User: A phenylalanine sits in a loop of the target, elongation factor 1-beta, and an 80-residue minibinder gathers around it. How does the starting design hold this site?

Target: MGNVAVTFKIMPESPDTNLDQIRNDISKKIEIKDYAIEPLAFGLKALRILVVVPDKSIENIENDIKAVNGISEVEVESSTLI

Starting binder: SSEKAELAAKLLRERLEGAGVEDIEAEIVDGKLVFVFRSTEDGKRFILPVDLEEILKADEKEIRQIIWEALLALYRKEQQ

Backbone model:
Amino acid sequence: MGNVAVTFKIMPESPDTNLDQIRNDISKKIEIKDYAIEPLAFGLKALRILVVVPDKSIENIENDIKAVNGISEVEVESSTLI
Amino acid sequence: SSEKAELAAKLLRERLEGAGVEDIEAEIVDGKLVFVFRSTEDGKRFILPVDLEEILKADEKEIRQIIWEALLALYRKEQQ
Repeated sequence: MGNVAVTFKIMPESPDTNLDQIRNDISKKIEIKDYAIEPLAFGLKALRILVVVPDKSIENIENDIKAVNGISEVEVESSTLI
Repeated sequence: SSEKAELAAKLLRERLEGAGVEDIEAEIVDGKLVFVFRSTEDGKRFILPVDLEEILKADEKEIRQIIWEALLALYRKEQQ
């Protein structure tokens, strides 16, 4: 079974974007195994989420995340077969 | 006008409050509003140019967005 643990790093589109709301909206589509709001330089913040999905689903999952309102960028930071 | 440049500077200072930077200065150079500031942690200096013409045309909400996008671009540059 080709399941993959994937960490996504998610950047908001504006300073007013609520990262907790983004996390909640993602959770309606995908089970989130773990998450953190990471402070970045210059007062920026990112949302990191951990999901476990079939290997062949990664692109579809990334597209589902990108479709959530308020996201400017989604990056796959790591993926690990499990 | 200079009012828009002063507003942009005020909004940047508010955004950066508590963000681990200091010595925030602004200067107009060659059609750019250029902010310079440095890290309180290691003294590294950062240069943040924004297009002055875009600032002068923008309302306050648009200026906030321009500043946010400039900071994001600076962050991405520093990651490379």

Reply: That residue is the target's F42, surrounded by binder L16, A19, F37, F46, L71, L74 and Y75. The binder's third helix also reaches the target's P12 to P15 stretch and neighbouring strands. All structures and effects on binding here are calls made by a prediction model, not measurements.

User: The first step is Y75M, in that third helix. What happens?

Reply: The design ranks lower. Tyrosine lies against target L40, A41, F42 and L44 and hydrogen-bonds to K9. Methionine keeps the nonpolar contacts but has no hydroxyl, so the lost bond, perhaps along with the flat ring, is the likely cost. The starting design stays the baseline.

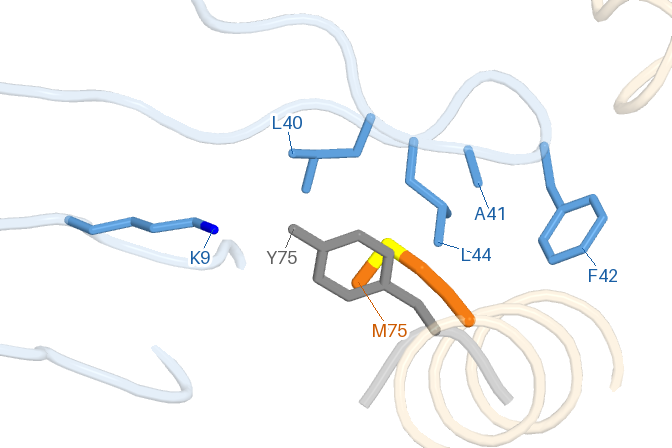
Y75M beside target K9, L40, A41, F42 and L44, with the old side chain gray, the new one orange and target residues blue. Dashes in these pictures mark polar contacts in a single prediction; the description keeps to bonds found in a majority of the models.

User: What about R15L with L71Q?

Reply: Predicted affinity is lower, so both are dropped. Position 15, in the first helix, only grazes the target either way. Q71 trades leucine's packing against target F42 for a hydrogen bond to its backbone. Binder R64 also gains contact with target P15 and a salt bridge to D16, and binder E78 meets F42. A polar group beside the ring may cost more than these additions return, though the two mutations cannot be separated.

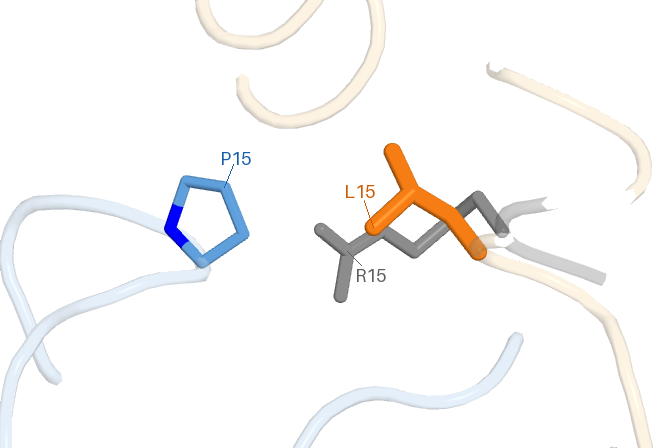
R15L near target P15.

User: And F37L with L71M?

Reply: This pair is expected to reduce affinity sharply and is discarded. M71 still rests against target F42, but in the binder's second strand, L37 hardly reaches the ring that F37 contacted. A looser pocket is a plausible cause, although methionine may contribute.

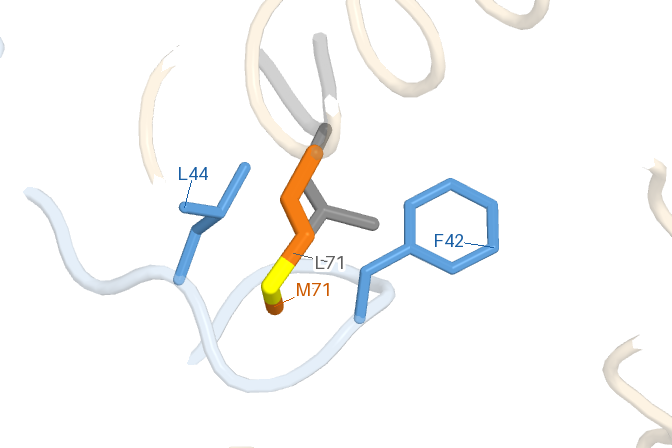
L71M with target F42 and L44.

User: How does R15I with Y75K fare?

Reply: It is far less likely to bind, by the model, and the baseline stands. No reliable bound arrangement emerges, so there are no new contacts to read. Lysine would put a positive charge near target K9 and a nonpolar patch, which could be unfavourable, but I15 may share the blame.

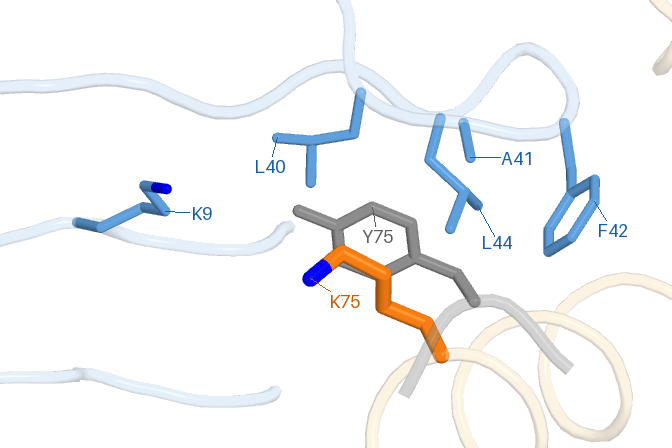
Y75K with target K9, L40, A41, F42 and L44.

User: What does W68F do in the third helix?

Reply: It is predicted to bind more tightly, and becomes the baseline. Tryptophan lies against target P12, S14, P15 and L44. Phenylalanine keeps these and adds E13. Aromatic faces pair well with proline rings, and the smaller ring seems to fit this stretch more closely.

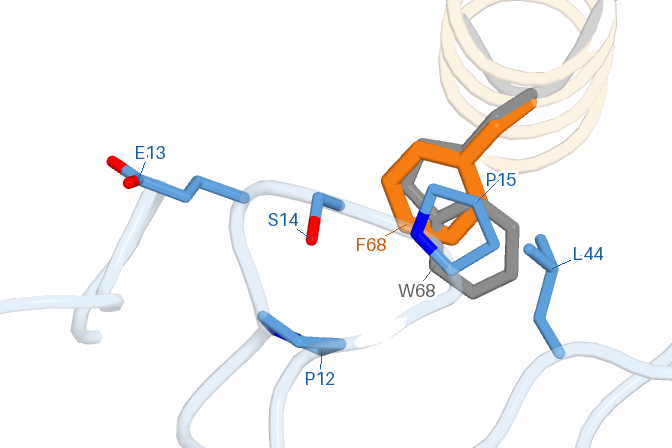
W68F with target P12, E13, S14, P15 and L44.

User: On that background, what about Y75V?

Reply: It is predicted to bind more weakly and is not kept. Valine touches target L40, A41 and F42, but loses L44 and the hydrogen bond to K9. Binder V21 now meets F42, and binder L72 settles against M11 and L44, apparently without compensating. As with methionine, the missing ring and hydroxyl probably matter.

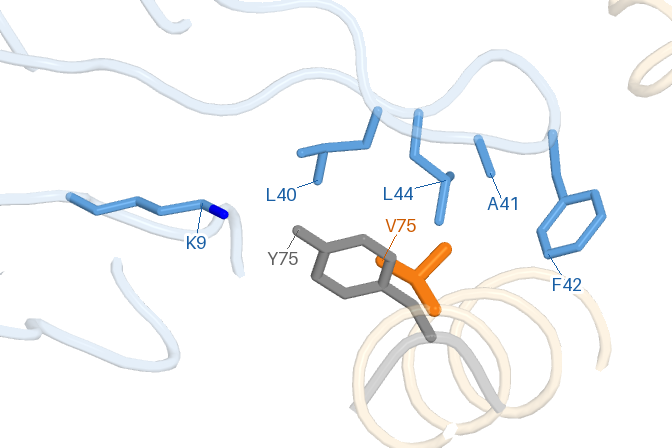
Y75V with target K9, L40, A41, F42 and L44.

User: What comes of D59N with L72K?

Reply: The pair is expected to enhance affinity, and both join the baseline. Binder L72 only brushed the target. K72 lies along target M11 and L44 and hydrogen-bonds to the P12 backbone and to S72, while binder Y75 gains packing against K9. Lysine's carbon chain and polar tip suit such a mixed surface. Loop position 59 has no lasting target contact before or after, so K72 is the likelier contributor, but neither is tested alone.

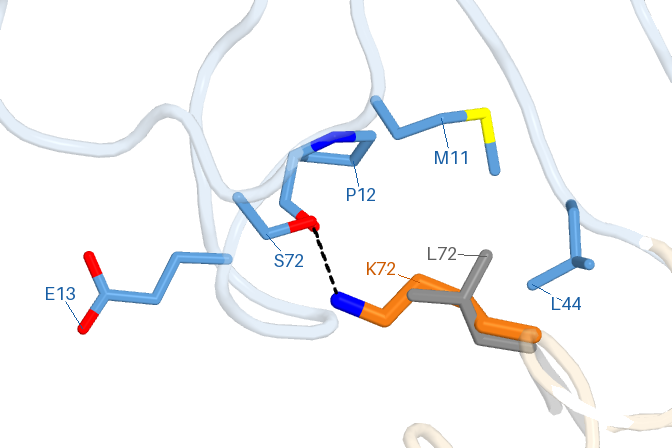
L72K with target M11, P12, E13, L44 and S72.

User: What about the binder's own D42T, together with E54K?

Reply: The design ranks about the same, so neither is adopted. These loop and second-helix positions make no stable contact with the target, and shifting their charge has little apparent effect.

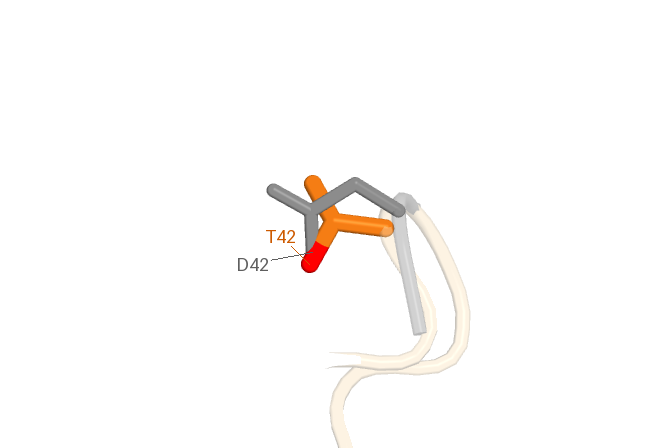
D42T, with no target residue close enough to draw.

User: And V29A with I47T?

Reply: Predicted affinity is essentially unchanged, and the baseline stays. Both strand positions lie off the interface. Binder Y75 loses its packing against target K9, though not its hydrogen bond, with no evident penalty.

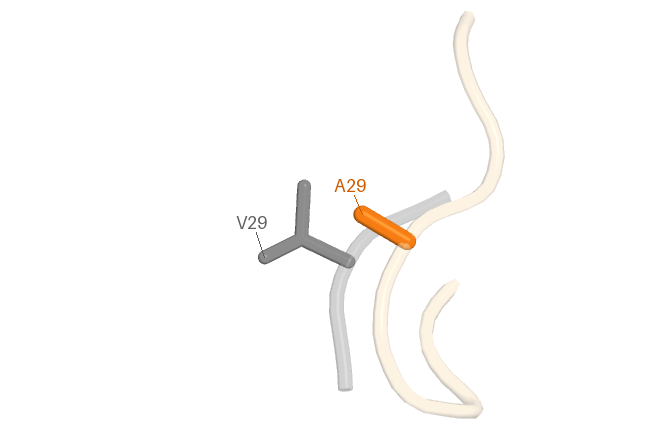
V29A, with no target residue in drawing range.

User: Does I67V matter, right beside binder F68?

Reply: It ranks level with the baseline and is left out. Neither side chain engages the target, so belonging to the contact helix does not make a position part of the interface.

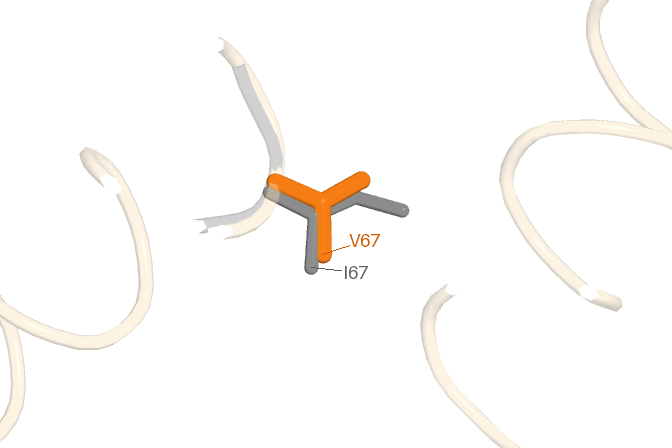
I67V, with no target residue near enough to show.

User: What about E6R with D23N?

Reply: The design is about as likely to bind, by the model, and is set aside. Both mutations remove negative charge, in the first helix and a loop, but neither position has a steady partner on the target.

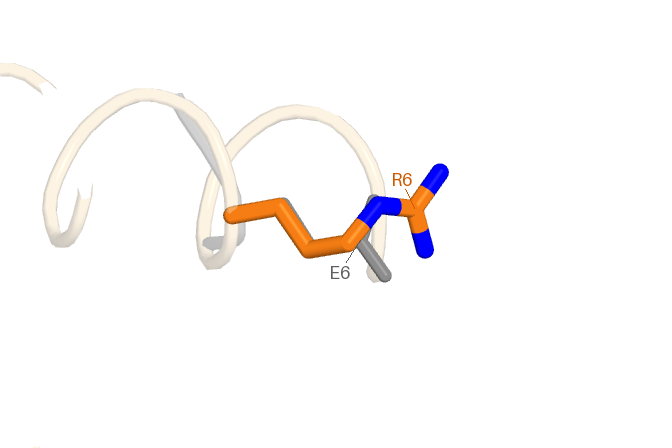
E6R, with no target residue close enough to draw.

User: And D42T alone?

Reply: Predicted affinity holds steady, and the baseline keeps aspartate. Neither version of this binder loop residue holds on to the target.

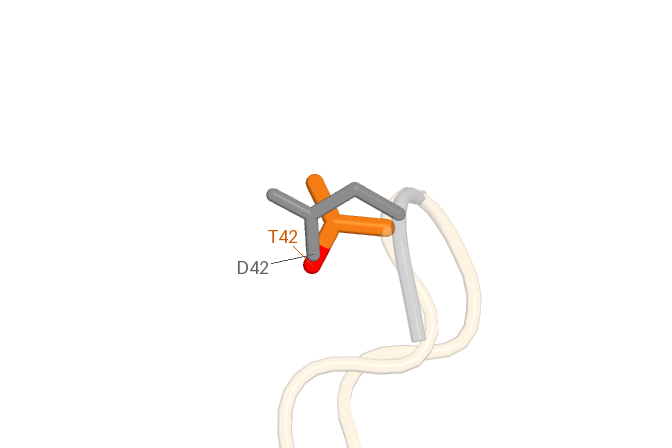
D42T, with no target residue in drawing range.

User: Then E54K alone?

Reply: It also ranks about the same and is not retained. Position 54 stays off the interface. With the previous step, this shows that the pair was not hiding a gain cancelled by a loss.

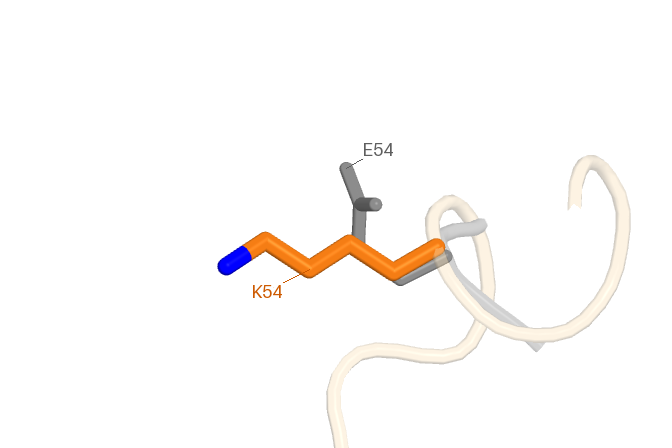
E54K, with no target residue near enough to show.

User: How about D23N with R38H?

Reply: No real change in affinity is expected, and neither is carried forward. Position 38 adjoins binder F37 in the second strand, but neighbouring strand side chains generally point opposite ways. Like position 23, it makes no lasting target contact.

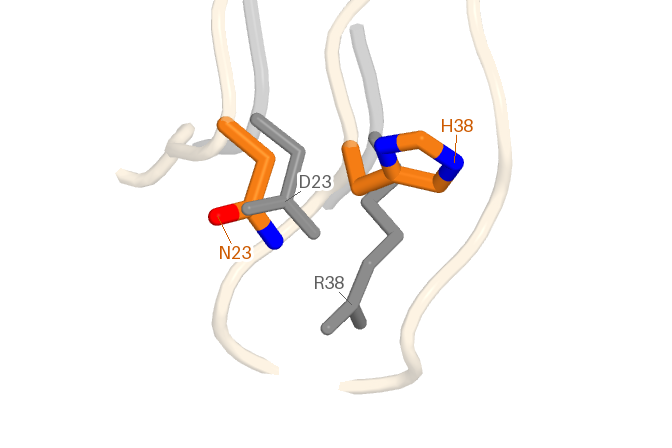
D23N and R38H, with no target residue close enough to draw.

User: What does R15M do?

Reply: It is predicted to bind about as tightly, so arginine stays. Arginine skims target P15, F42, G43 and L44, and methionine skims all but L44. Binder R64 gains contact with P15, while Y75 loses its packing against K9. Position 15 looks peripheral, which hints that its partner mutations drove the earlier losses, though leucine and isoleucine could behave differently.

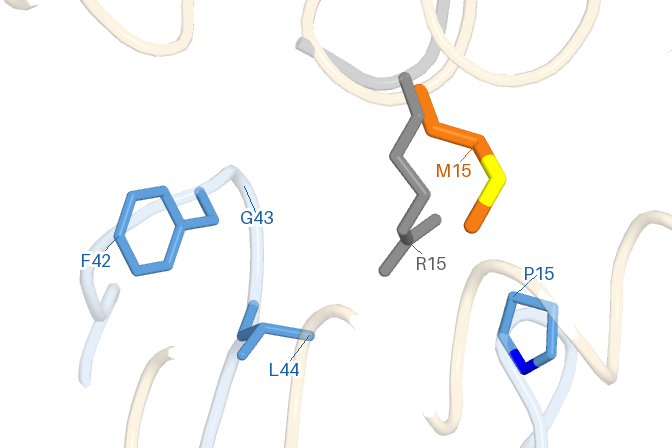
R15M with target P15, F42, G43 and L44.

User: And S39G?

Reply: The ranking hardly moves, and serine remains. This second-strand position has no steady target contact either way. Binder Y75 again loses its packing against target K9, suggesting that this particular contact is dispensable.

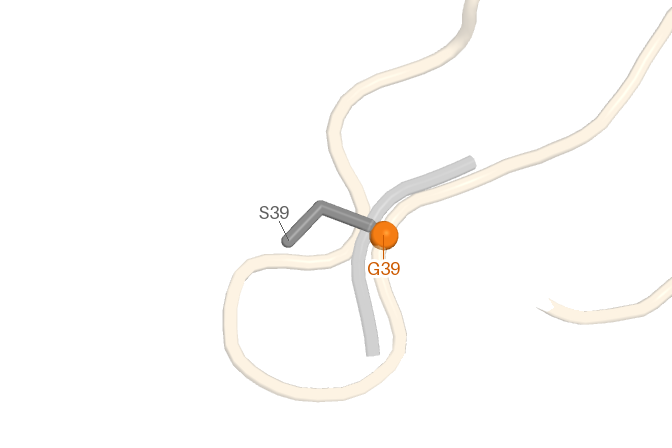
S39G, with no target residue in drawing range.

User: What about K32N?

Reply: Predicted affinity is similar, so the baseline is unchanged. The mutation removes a charge from the second strand, at a position that does not engage the target.

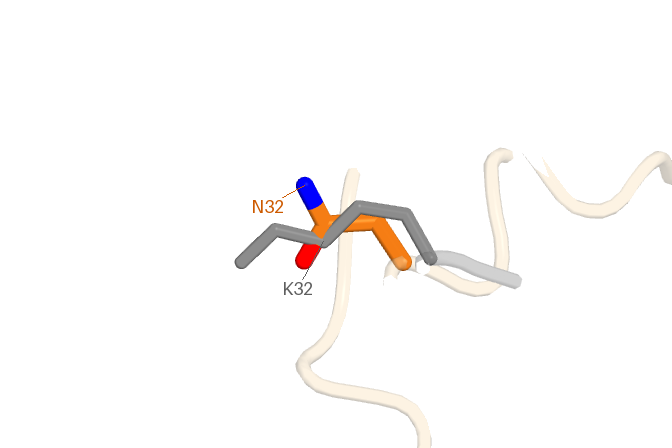
K32N, with no target residue near enough to show.

User: And V29A by itself?

Reply: It ranks alongside the baseline and is not taken up. Neither valine nor alanine at this first-strand position makes stable contact with the target.

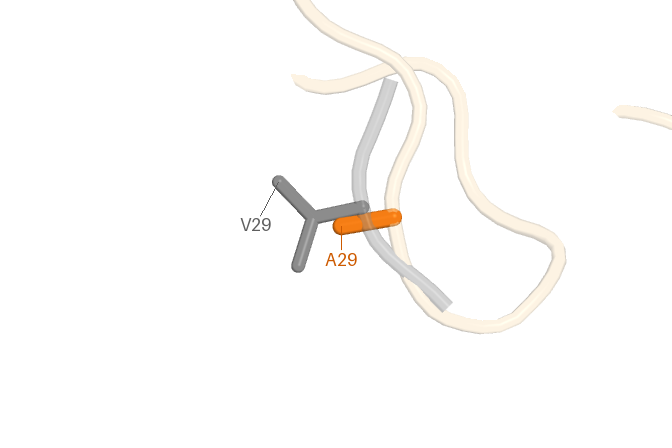
V29A, with no target residue close enough to draw.

User: Which design is best overall, and what does this target want?

Reply: The best carries D59N, W68F and L72K. It ranks far higher than the start, and its predicted interface is confident.

Final binder: SSEKAELAAKLLRERLEGAGVEDIEAEIVDGKLVFVFRSTEDGKRFILPVDLEEILKANEKEIRQIIFEALKALYRKEQQ

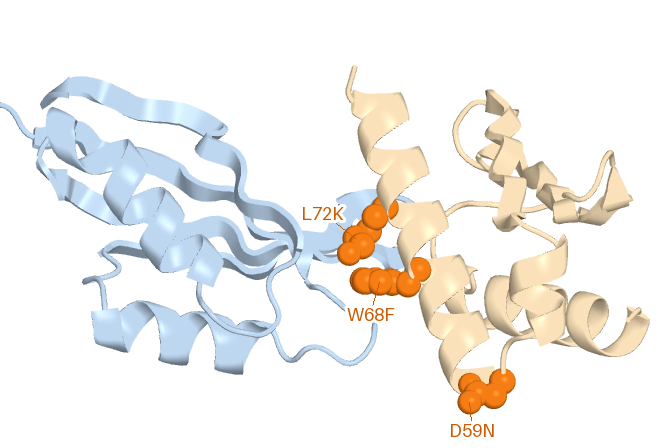
The whole final complex, with the target pale blue, the binder pale orange and side chains that differ from the start as orange spheres.

The predictions favor a nonpolar pocket around target F42, built from binder L16, A19, F37, F46, L71 and L74. At binder position 75 they favor tyrosine, which covers target L40 to F42 and L44 while hydrogen-bonding to K9. At 68 they prefer phenylalanine to tryptophan against target P12 to P15. At 72, lysine appears to suit, spanning target M11 and L44 to reach the P12 backbone and S72, though it arrives together with D59N. Binder Q65 bonds to the target's E13 backbone and R76 forms a salt bridge with E73, but neither is varied.

The predictions argue against replacing binder Y75 and, on evidence from paired mutations only, against shrinking F37 or making L71 polar. The mutations tried solely at positions away from the interface offer no clear predicted gain.